# Reading a nanobody interface with a DUF2470 protein

The target is a DUF2470 domain-containing protein from Stackebrandtia. Its site is mostly helical, with adjoining loops, and mixes hydrophobic and charged side chains.

Target sequence: MSNPFTPEVIAAITRHMNHDHGEDTLLICRGVGGHPDATAATMDTFDGDGADFTATVGGSPTTLRIPWSRPLTQRAEVRPEIVRIFHESRAKLGLAD

Starting nanobody binder: QVQLQESGGGLVQPGGSLRLSCAASGRTLSEYFVSWFRQAPGKEREFVAVADLKSDVTFYADSVQGRFTVSRDDAKNTVYLQMNSLKPEDTAVYYCAIESEDDSFLSYSYWGQGTQVTVSS

Folding the sequences together gives this model.
């Protein structure tokens, strides 16, 4: 199996990020994702090596991939790694806001 | 209600080590994400580490990876941050915080008062 995560796990996590953490998903794409001018973002999918996002940059969709800090194989690893990436993105952007 | 208390801070020389403690009352820490943050004077609060104690999974900020380690003592309801190879840029007030596993995993419900770490050159 090339992706250790089931479609059900991927759907649950991406839906949660997009529905409940949309502004945080945007910050991730602006920071670690390298698109500080993005105006919208969705988390599309992920596998054991990273996650794929679509960001709106200049009114156009731009796809991007953020690698995990290490290969992941368990659902329990994904949320803490997203926490790390989120805070790294805040640091890159110099945010208090 | 949960109360968190950090301890173990102090003055240390560059290259030295300290172990910080985050003791909790009111709830069992092993059911939460526990994170460490730090804030130097005049700077934004900076992420240091996150640990999911239920699954024993930990991730670190790049600036501390390989030097800092999270551990715990469940009998004492305490999480530790072992800090090795300390540098002057590690000087800060260190905080622990608990985030809920529900819809708020990117935000924190409870914070400690902080403990000062000073690394003097």
């Amino acid at each position: 199996m090339s992706n250790p995560f089931t479609p059900e796990v991927i759907a649950a996590i991406t839906r949660h990020m997009n529905h409940d953490h949309g502004e945080d998903t945007l910050l991730i794409c602006r920071g670690v994702g390298g698109h500080p001018d993005a105006t919208a973002a969705t988390m599309d999918t992920f596998d054991g090596d990273g996650a794929d996002f679509t960001a709106t940059v200049g009114g156009s969709p731009t796809t991007l991939r953020i690698p995990w800090s290490r290969p992941l194989t368990q659902r329990a690893e994904v949320r803490p790694e997203i926490v790390r990436i989120f805070h790294e993105s805040r640091a890159k952007l110099g945010l208090a806001d | 209600q949960v109360q968190l208390q950090e301890s173990g801070g102090g003055l240390v020389q560059p290259g030295g080590s300290l172990r910080l403690s985050c003791a909790a009352s009111g709830r069992t820490l092993s059911e939460y994400f526990v994170s460490w943050f730090r804030q130097a004077p005049g700077k934004e609060r900076e992420f240091v580490a996150v640990a999911d104690l239920k699954s024993d999974v930990t991730f670190y900020a790049d600036s501390v990876q390989g030097r800092f380690t999270v551990s715990r003592d469940d009998a004492k309801n305490t999480v530790y941050l072992q800090m090795n190879s300390l540098k002057p840029e590690d000087t800060a007030v260190y905080y622990c915080a608990i985030e809920s596993e529900d819809d708020s995993f990117l935000s924190y419900s409870y914070w400690g008062q902080g403990t000062q770490v000073t690394v003097s050159s």

Structures and outcomes alike come from computer predictions, with nothing measured at the bench. Each candidate is compared with the working design, the best so far. Numbering is sequential along each chain and follows no antibody scheme.

## 1. S55G

Q: Assume S55G is introduced. Is binding predicted to drop?

A: Yes, sharply. The binder's Ser55, in CDR2, only grazes target Ala76, yet glycine leaves no reliable pose. So faint a contact does not explain the loss; added loop flexibility might. The starting design stays.

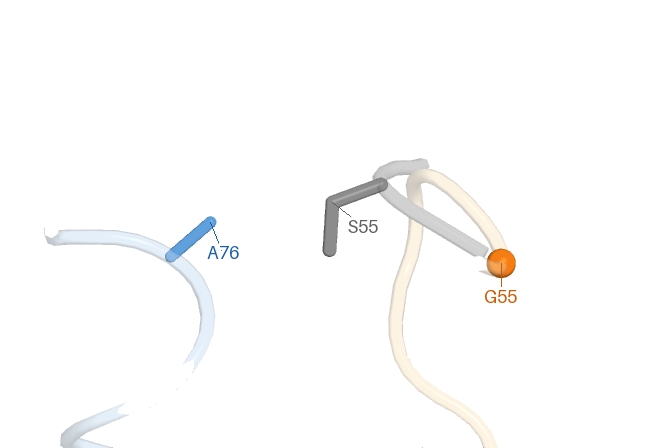
S55G is overlaid on the earlier pose near target Ala76, with old side chains gray, new ones orange and target residues blue. The close-ups each come from a single predicted structure, whose polar contacts are dashed; the description keeps to bonds found in a majority of the models.

## 2. V57Q/T58D

Q: Is V57Q/T58D harmful or helpful to predicted binding?

A: Very harmful, apparently, and it is discarded. In CDR2, Val57 rests against target Glu77 and Pro80, while the backbone of Thr58 hydrogen-bonds to target Arg70. The candidate cannot be placed with confidence. Lost hydrophobic packing or added negative charge near Glu77 could be responsible.

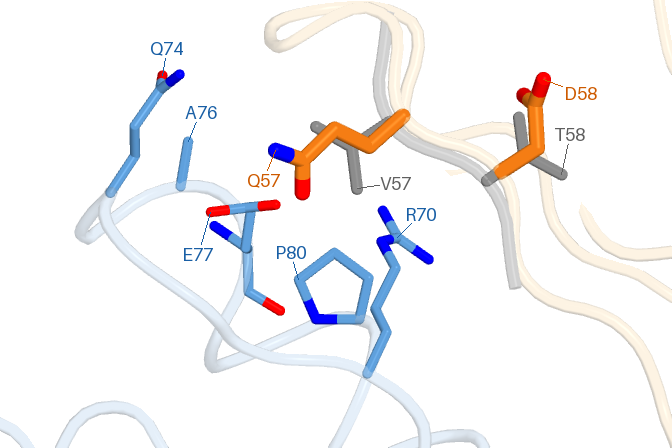
V57Q/T58D is overlaid on the earlier pose near target Arg70, Glu77 and Pro80.

## 3. F33Y/L106S

Q: Is the nanobody predicted to bind better with F33Y/L106S?

A: Yes, better, and this becomes the working design. In CDR1, Tyr33 keeps phenylalanine's contacts with target Arg79 and Pro80 but loses Val83. In CDR3, Leu106 lies against target His21, Asp24, Val83 and Phe86, whereas serine keeps only Phe86.

Elsewhere, binder Phe37 reaches target Asp97, and binder Glu99 gains a salt bridge to target Arg79. The binder may settle more favorably, but neither change can take sole credit.

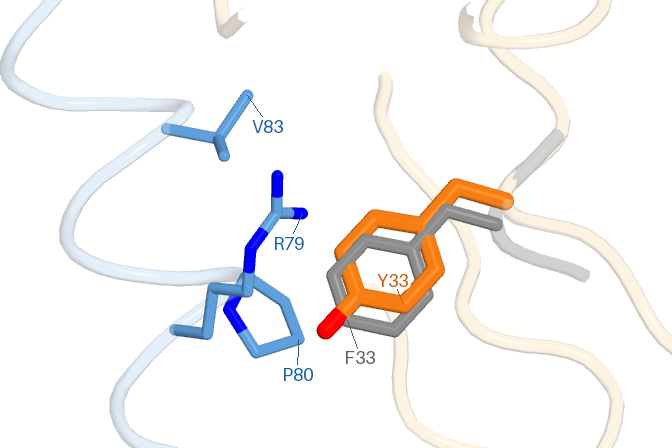
F33Y is shown with target Arg79, Pro80 and Val83.

## 4. D103N

Q: Assume D103N is introduced. Is binding predicted to drop?

A: No, it is predicted to rise, and the change is kept. In the working design, CDR3's Asp103 hydrogen-bonds to target His16 and His21 and forms a salt bridge with Arg79. Asparagine retains only the backbone bond to His21 and settles against target Asp20, while binder Phe105 gains a backbone hydrogen bond to target Asp24. A neutral amide may suit these acidic neighbors, at least in this version of the loop.

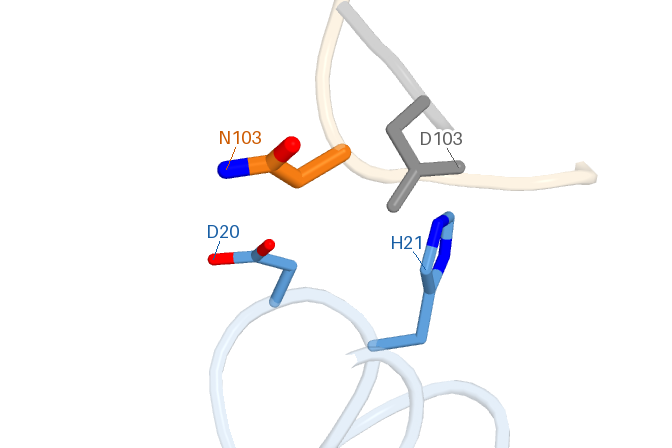
D103N is shown near target Asp20 and His21, with the old binder overlaid on the new pose.

## 5. S55G

Q: In the current working design, is S55G harmful or helpful to predicted binding?

A: Very harmful, apparently, so serine stays. Binder Ser55 still just brushes target Ala76, and glycine again yields no dependable pose. The repeat suggests that serine supports the shape of CDR2.

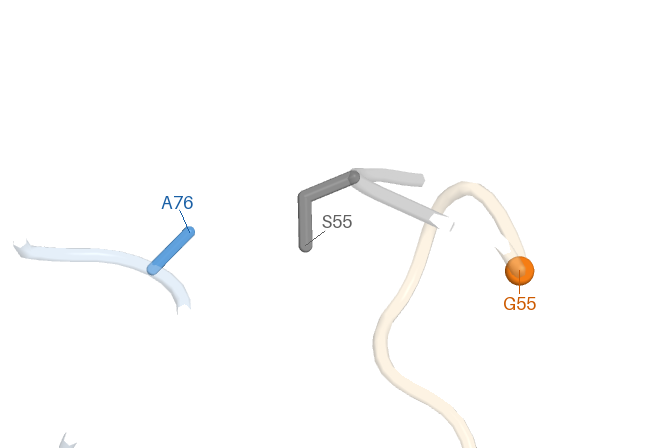
S55G is overlaid on the earlier pose beside target Ala76.

## 6. T58A

Q: Is the nanobody expected to bind better with T58A?

A: Yes, better, and Ala58 is carried forward. The hydrogen bond from this CDR2 position to target Arg70 survives, since it uses the backbone. Binder Val57 loses contact with target Pro80, and binder Asn103 loses its backbone bond to target His21, so the contacts do not explain the gain.

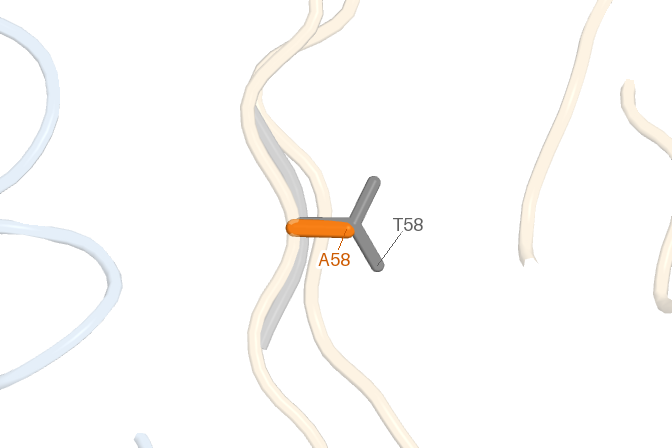
T58A is shown with no target residue close enough to draw.

## 7. Y33V/F59Y

Q: Assume Y33V/F59Y is introduced. Is binding predicted to drop?

A: Yes, steeply, and the pair is rejected. Binder Tyr33 leans on target Arg79 and Pro80, while CDR2's Phe59 nestles among target Arg70, Leu72, Glu77, Pro80, Glu81 and Arg84. Removing one ring and adding a hydroxyl to the other leaves no trustworthy pose. Either change could be the cause.

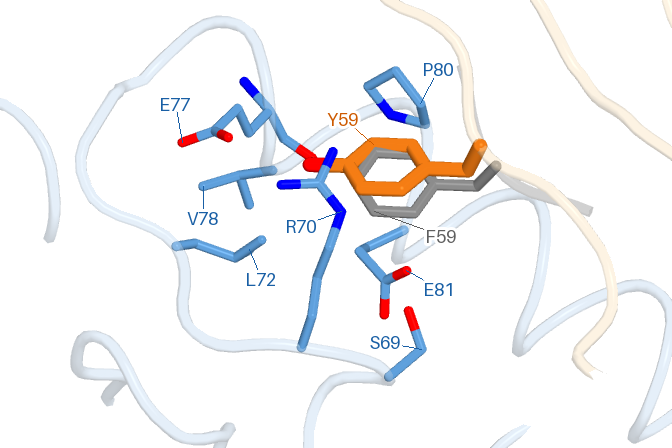
F59Y is shown with target Arg70, Leu72, Glu77, Pro80 and Glu81.

## 8. F105T

Q: Is F105T harmful or helpful to modelled binding?

A: Harmful, apparently, so Phe105 stays. This CDR3 residue spans target Met17, His21, Asp24, Arg79, Ile82, Val83 and Phe86. Threonine merely skims His21 and is probably too small and polar for the patch. The backbone bond to Asp24 disappears, as do the binder's links from Phe47 to target Asp97, Glu99 to target Arg79 and Asn103 to target Asp20.

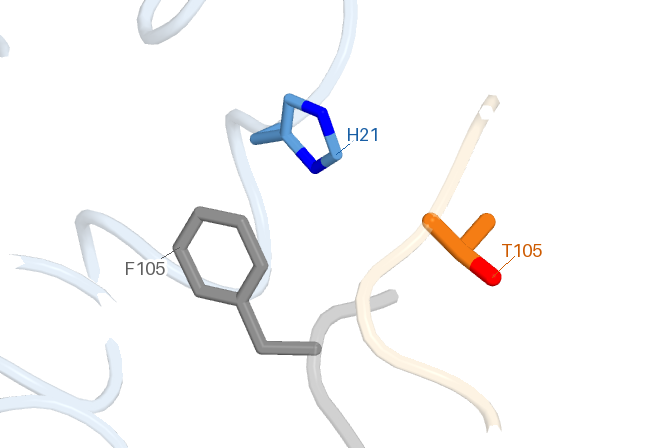
F105T is shown near target His21, with the old binder overlaid on the new pose.

## 9. D52P/A58V

Q: Is the nanobody predicted to bind better with D52P/A58V?

A: No, far worse, and neither change is kept. In CDR2, Asp52 lightly touches target Ala76 and Pro80, and Ala58 makes the backbone bond to target Arg70. The candidate has no reliable placement. Proline may distort the loop, or branched valine may fit poorly.

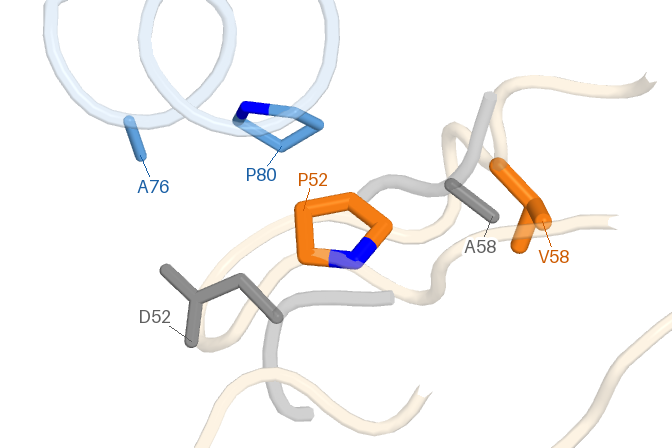
D52P/A58V is shown with target Ala76 and Pro80.

## 10. A58V/S104P

Q: Assume A58V/S104P is introduced. Is binding predicted to drop?

A: Yes, greatly, so the working design stands. Binder Val58 keeps the backbone bond to target Arg70. In CDR3, Ser104 grazes target His21 and Asp24, whereas proline sits against Val83. Binder Tyr33 and Val57 also regain target Val83 and Pro80, respectively, and binder Asp62 escapes the like charge of target Glu88.

However, the binder loses Glu99's salt bridge and Phe47's backbone bond. These losses may outweigh the added packing, though neither change is tested alone.

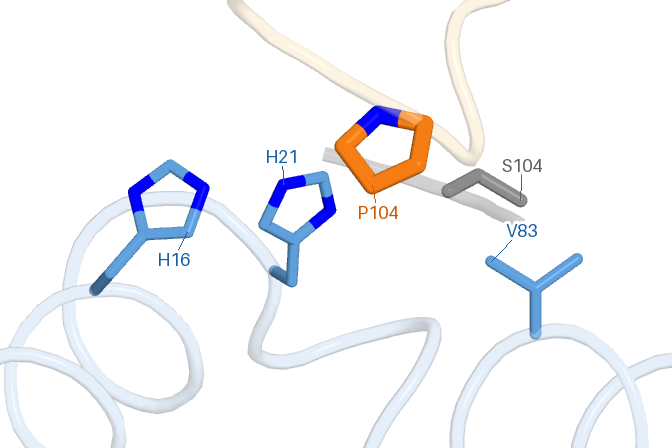
S104P is shown near target His16, His21 and Val83, with the old binder overlaid on the new pose.

## 11. D102S/N103D

Q: Is D102S/N103D harmful or helpful to predicted binding?

A: Neither, apparently, and the working design is unchanged. Binder position 102 hardly reaches target His21 with either side chain. Binder Asp103 still contacts target Asp20, now pairing like charges, but regains the backbone bond to His21. Moving a negative charge along CDR3 leaves its net charge unchanged, which may explain why aspartate is tolerated here.

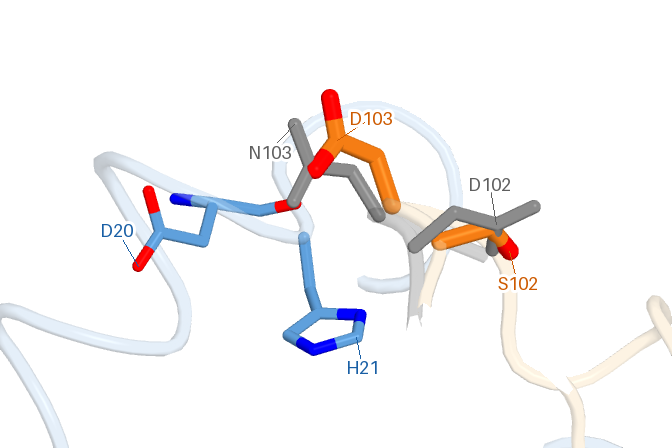
D102S/N103D is shown with target Asp20 and His21.

## 12. F59W

Q: Is the nanobody expected to bind better with F59W?

A: No, far worse, and it is discarded. Binder Phe59 fits between target Leu72, Pro80 and their charged neighbors, while tryptophan gives no credible pose. The larger ring system probably lacks room.

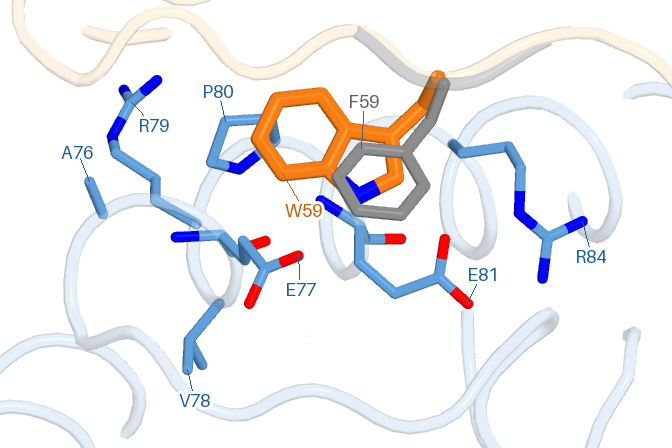
F59W is overlaid on the earlier pose near target Glu77, Pro80, Glu81 and Arg84.

## 13. F59Y

Q: Assume F59Y alone is introduced. Is binding predicted to drop?

A: Yes, sharply, so Phe59 stays. Its packing around target Leu72 and Pro80 gives way to an uncertain pose, suggesting that even a hydroxyl is too bulky or too costly to bury. This change could account for candidate 7, leaving the effect of Y33V unknown.

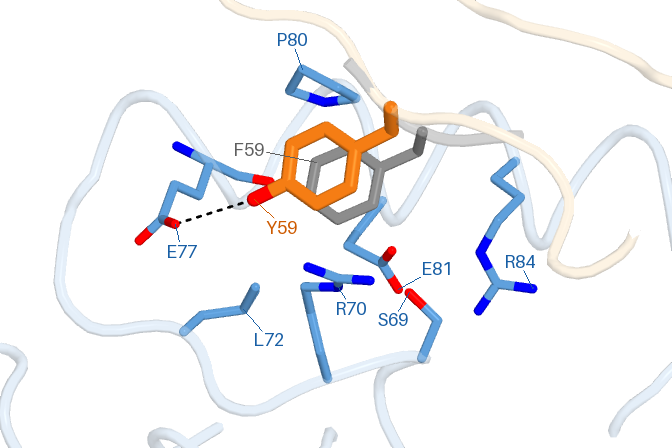
F59Y is shown among target Arg70, Leu72, Pro80, Glu81 and Arg84.

## 14. Y33S/Y108E

Q: Is Y33S/Y108E harmful or helpful to modelled binding?

A: Very harmful, apparently, and it is dropped. Binder Tyr33 covers target Arg79 and Pro80, while CDR3's Tyr108 both touches and hydrogen-bonds to target His87. No dependable pose remains. Lost aromatic packing is a plausible cause, but each ring's share is unknown.

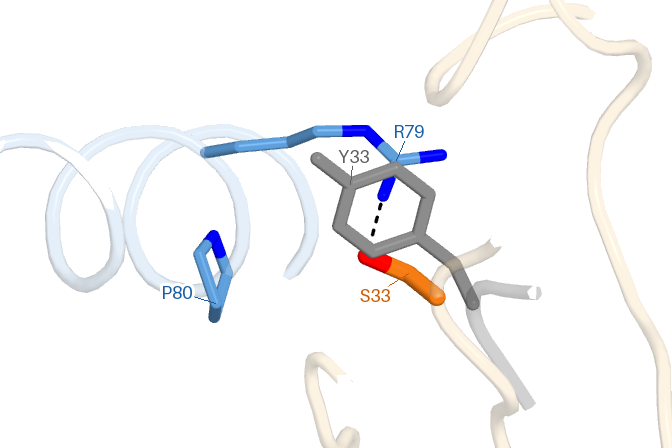
Y33S is shown with target Arg79 and Pro80.

## 15. V50F

Q: Is the nanobody predicted to bind better with V50F?

A: No, far worse, so valine remains. CDR2's Val50 tucks against target Pro80 and Val83, and with phenylalanine the binder cannot be placed reliably. Both side chains are hydrophobic, so crowding is the likelier problem.

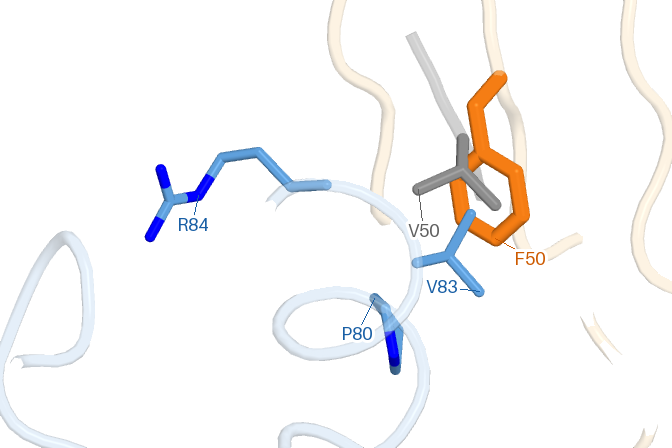
V50F is shown with target Pro80, Val83 and Arg84.

## 16. F105I

Q: Assume F105I is introduced. Is binding predicted to drop?

A: Yes, it is predicted to drop, and Phe105 is retained. Isoleucine still contacts target His21, Asp24, Val83 and Phe86 but loses Met17, Arg79, Ile82 and the backbone bond to Asp24. Binder Asn103 trades contact with target Asp20 for a backbone bond to His21, and binder Ser106 loses target Arg90. Together with F105T, this suggests that the patch needs the ring's reach as well as its hydrophobicity.

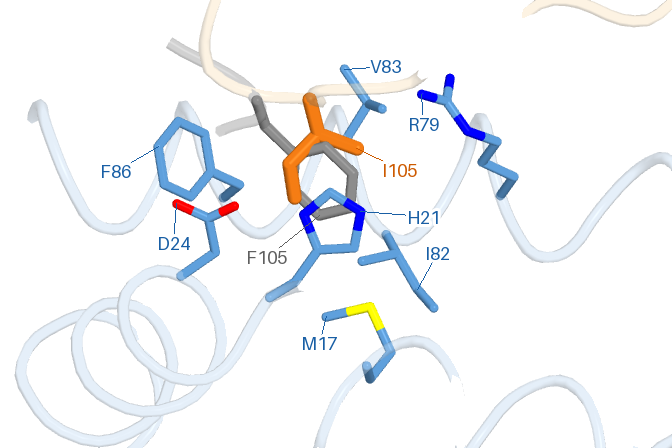
F105I is shown with target Met17, His21, Asp24, Arg79, Ile82, Val83 and Phe86.

## What this target wants

The best design is candidate 6, which carries F33Y/T58A/D103N/L106S and is predicted to bind far better than the start, in a confidently modelled complex.

Final sequence: QVQLQESGGGLVQPGGSLRLSCAASGRTLSEYYVSWFRQAPGKEREFVAVADLKSDVAFYADSVQGRFTVSRDDAKNTVYLQMNSLKPEDTAVYYCAIESEDNSFSSYSYWGQGTQVTVSS

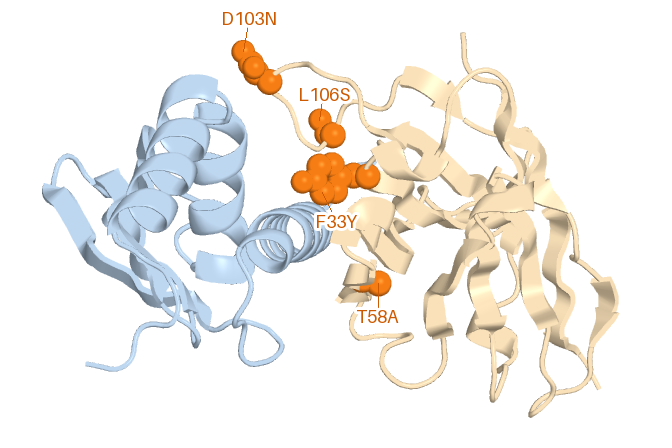
The final complex shows the target in pale blue and the binder in pale orange, with side chains that differ from the start as orange spheres.

The predictions favor phenylalanine at binder position 59, beside target Leu72 and Pro80, and at 105, reaching target Met17 and Ile82. Compact Val50 suits the surface at target Pro80 and Val83. The binder's Phe37, Phe47 and Tyr108 gather around target His87, while its Asp62 and Glu99 form salt bridges with target Arg84 and Arg79, though none of these roles is tested in isolation.

Elsewhere in the binder, the predictions favor Ser55, small Ala58, neutral Asn103 when Asp102 is present, and Tyr33 together with Ser106. They disfavor larger side chains at 50 or 59, smaller ones at 105 and glycine at 55. The pairs that combine a loop proline with Val58 also fare badly, as do V57Q/T58D and Y33S/Y108E.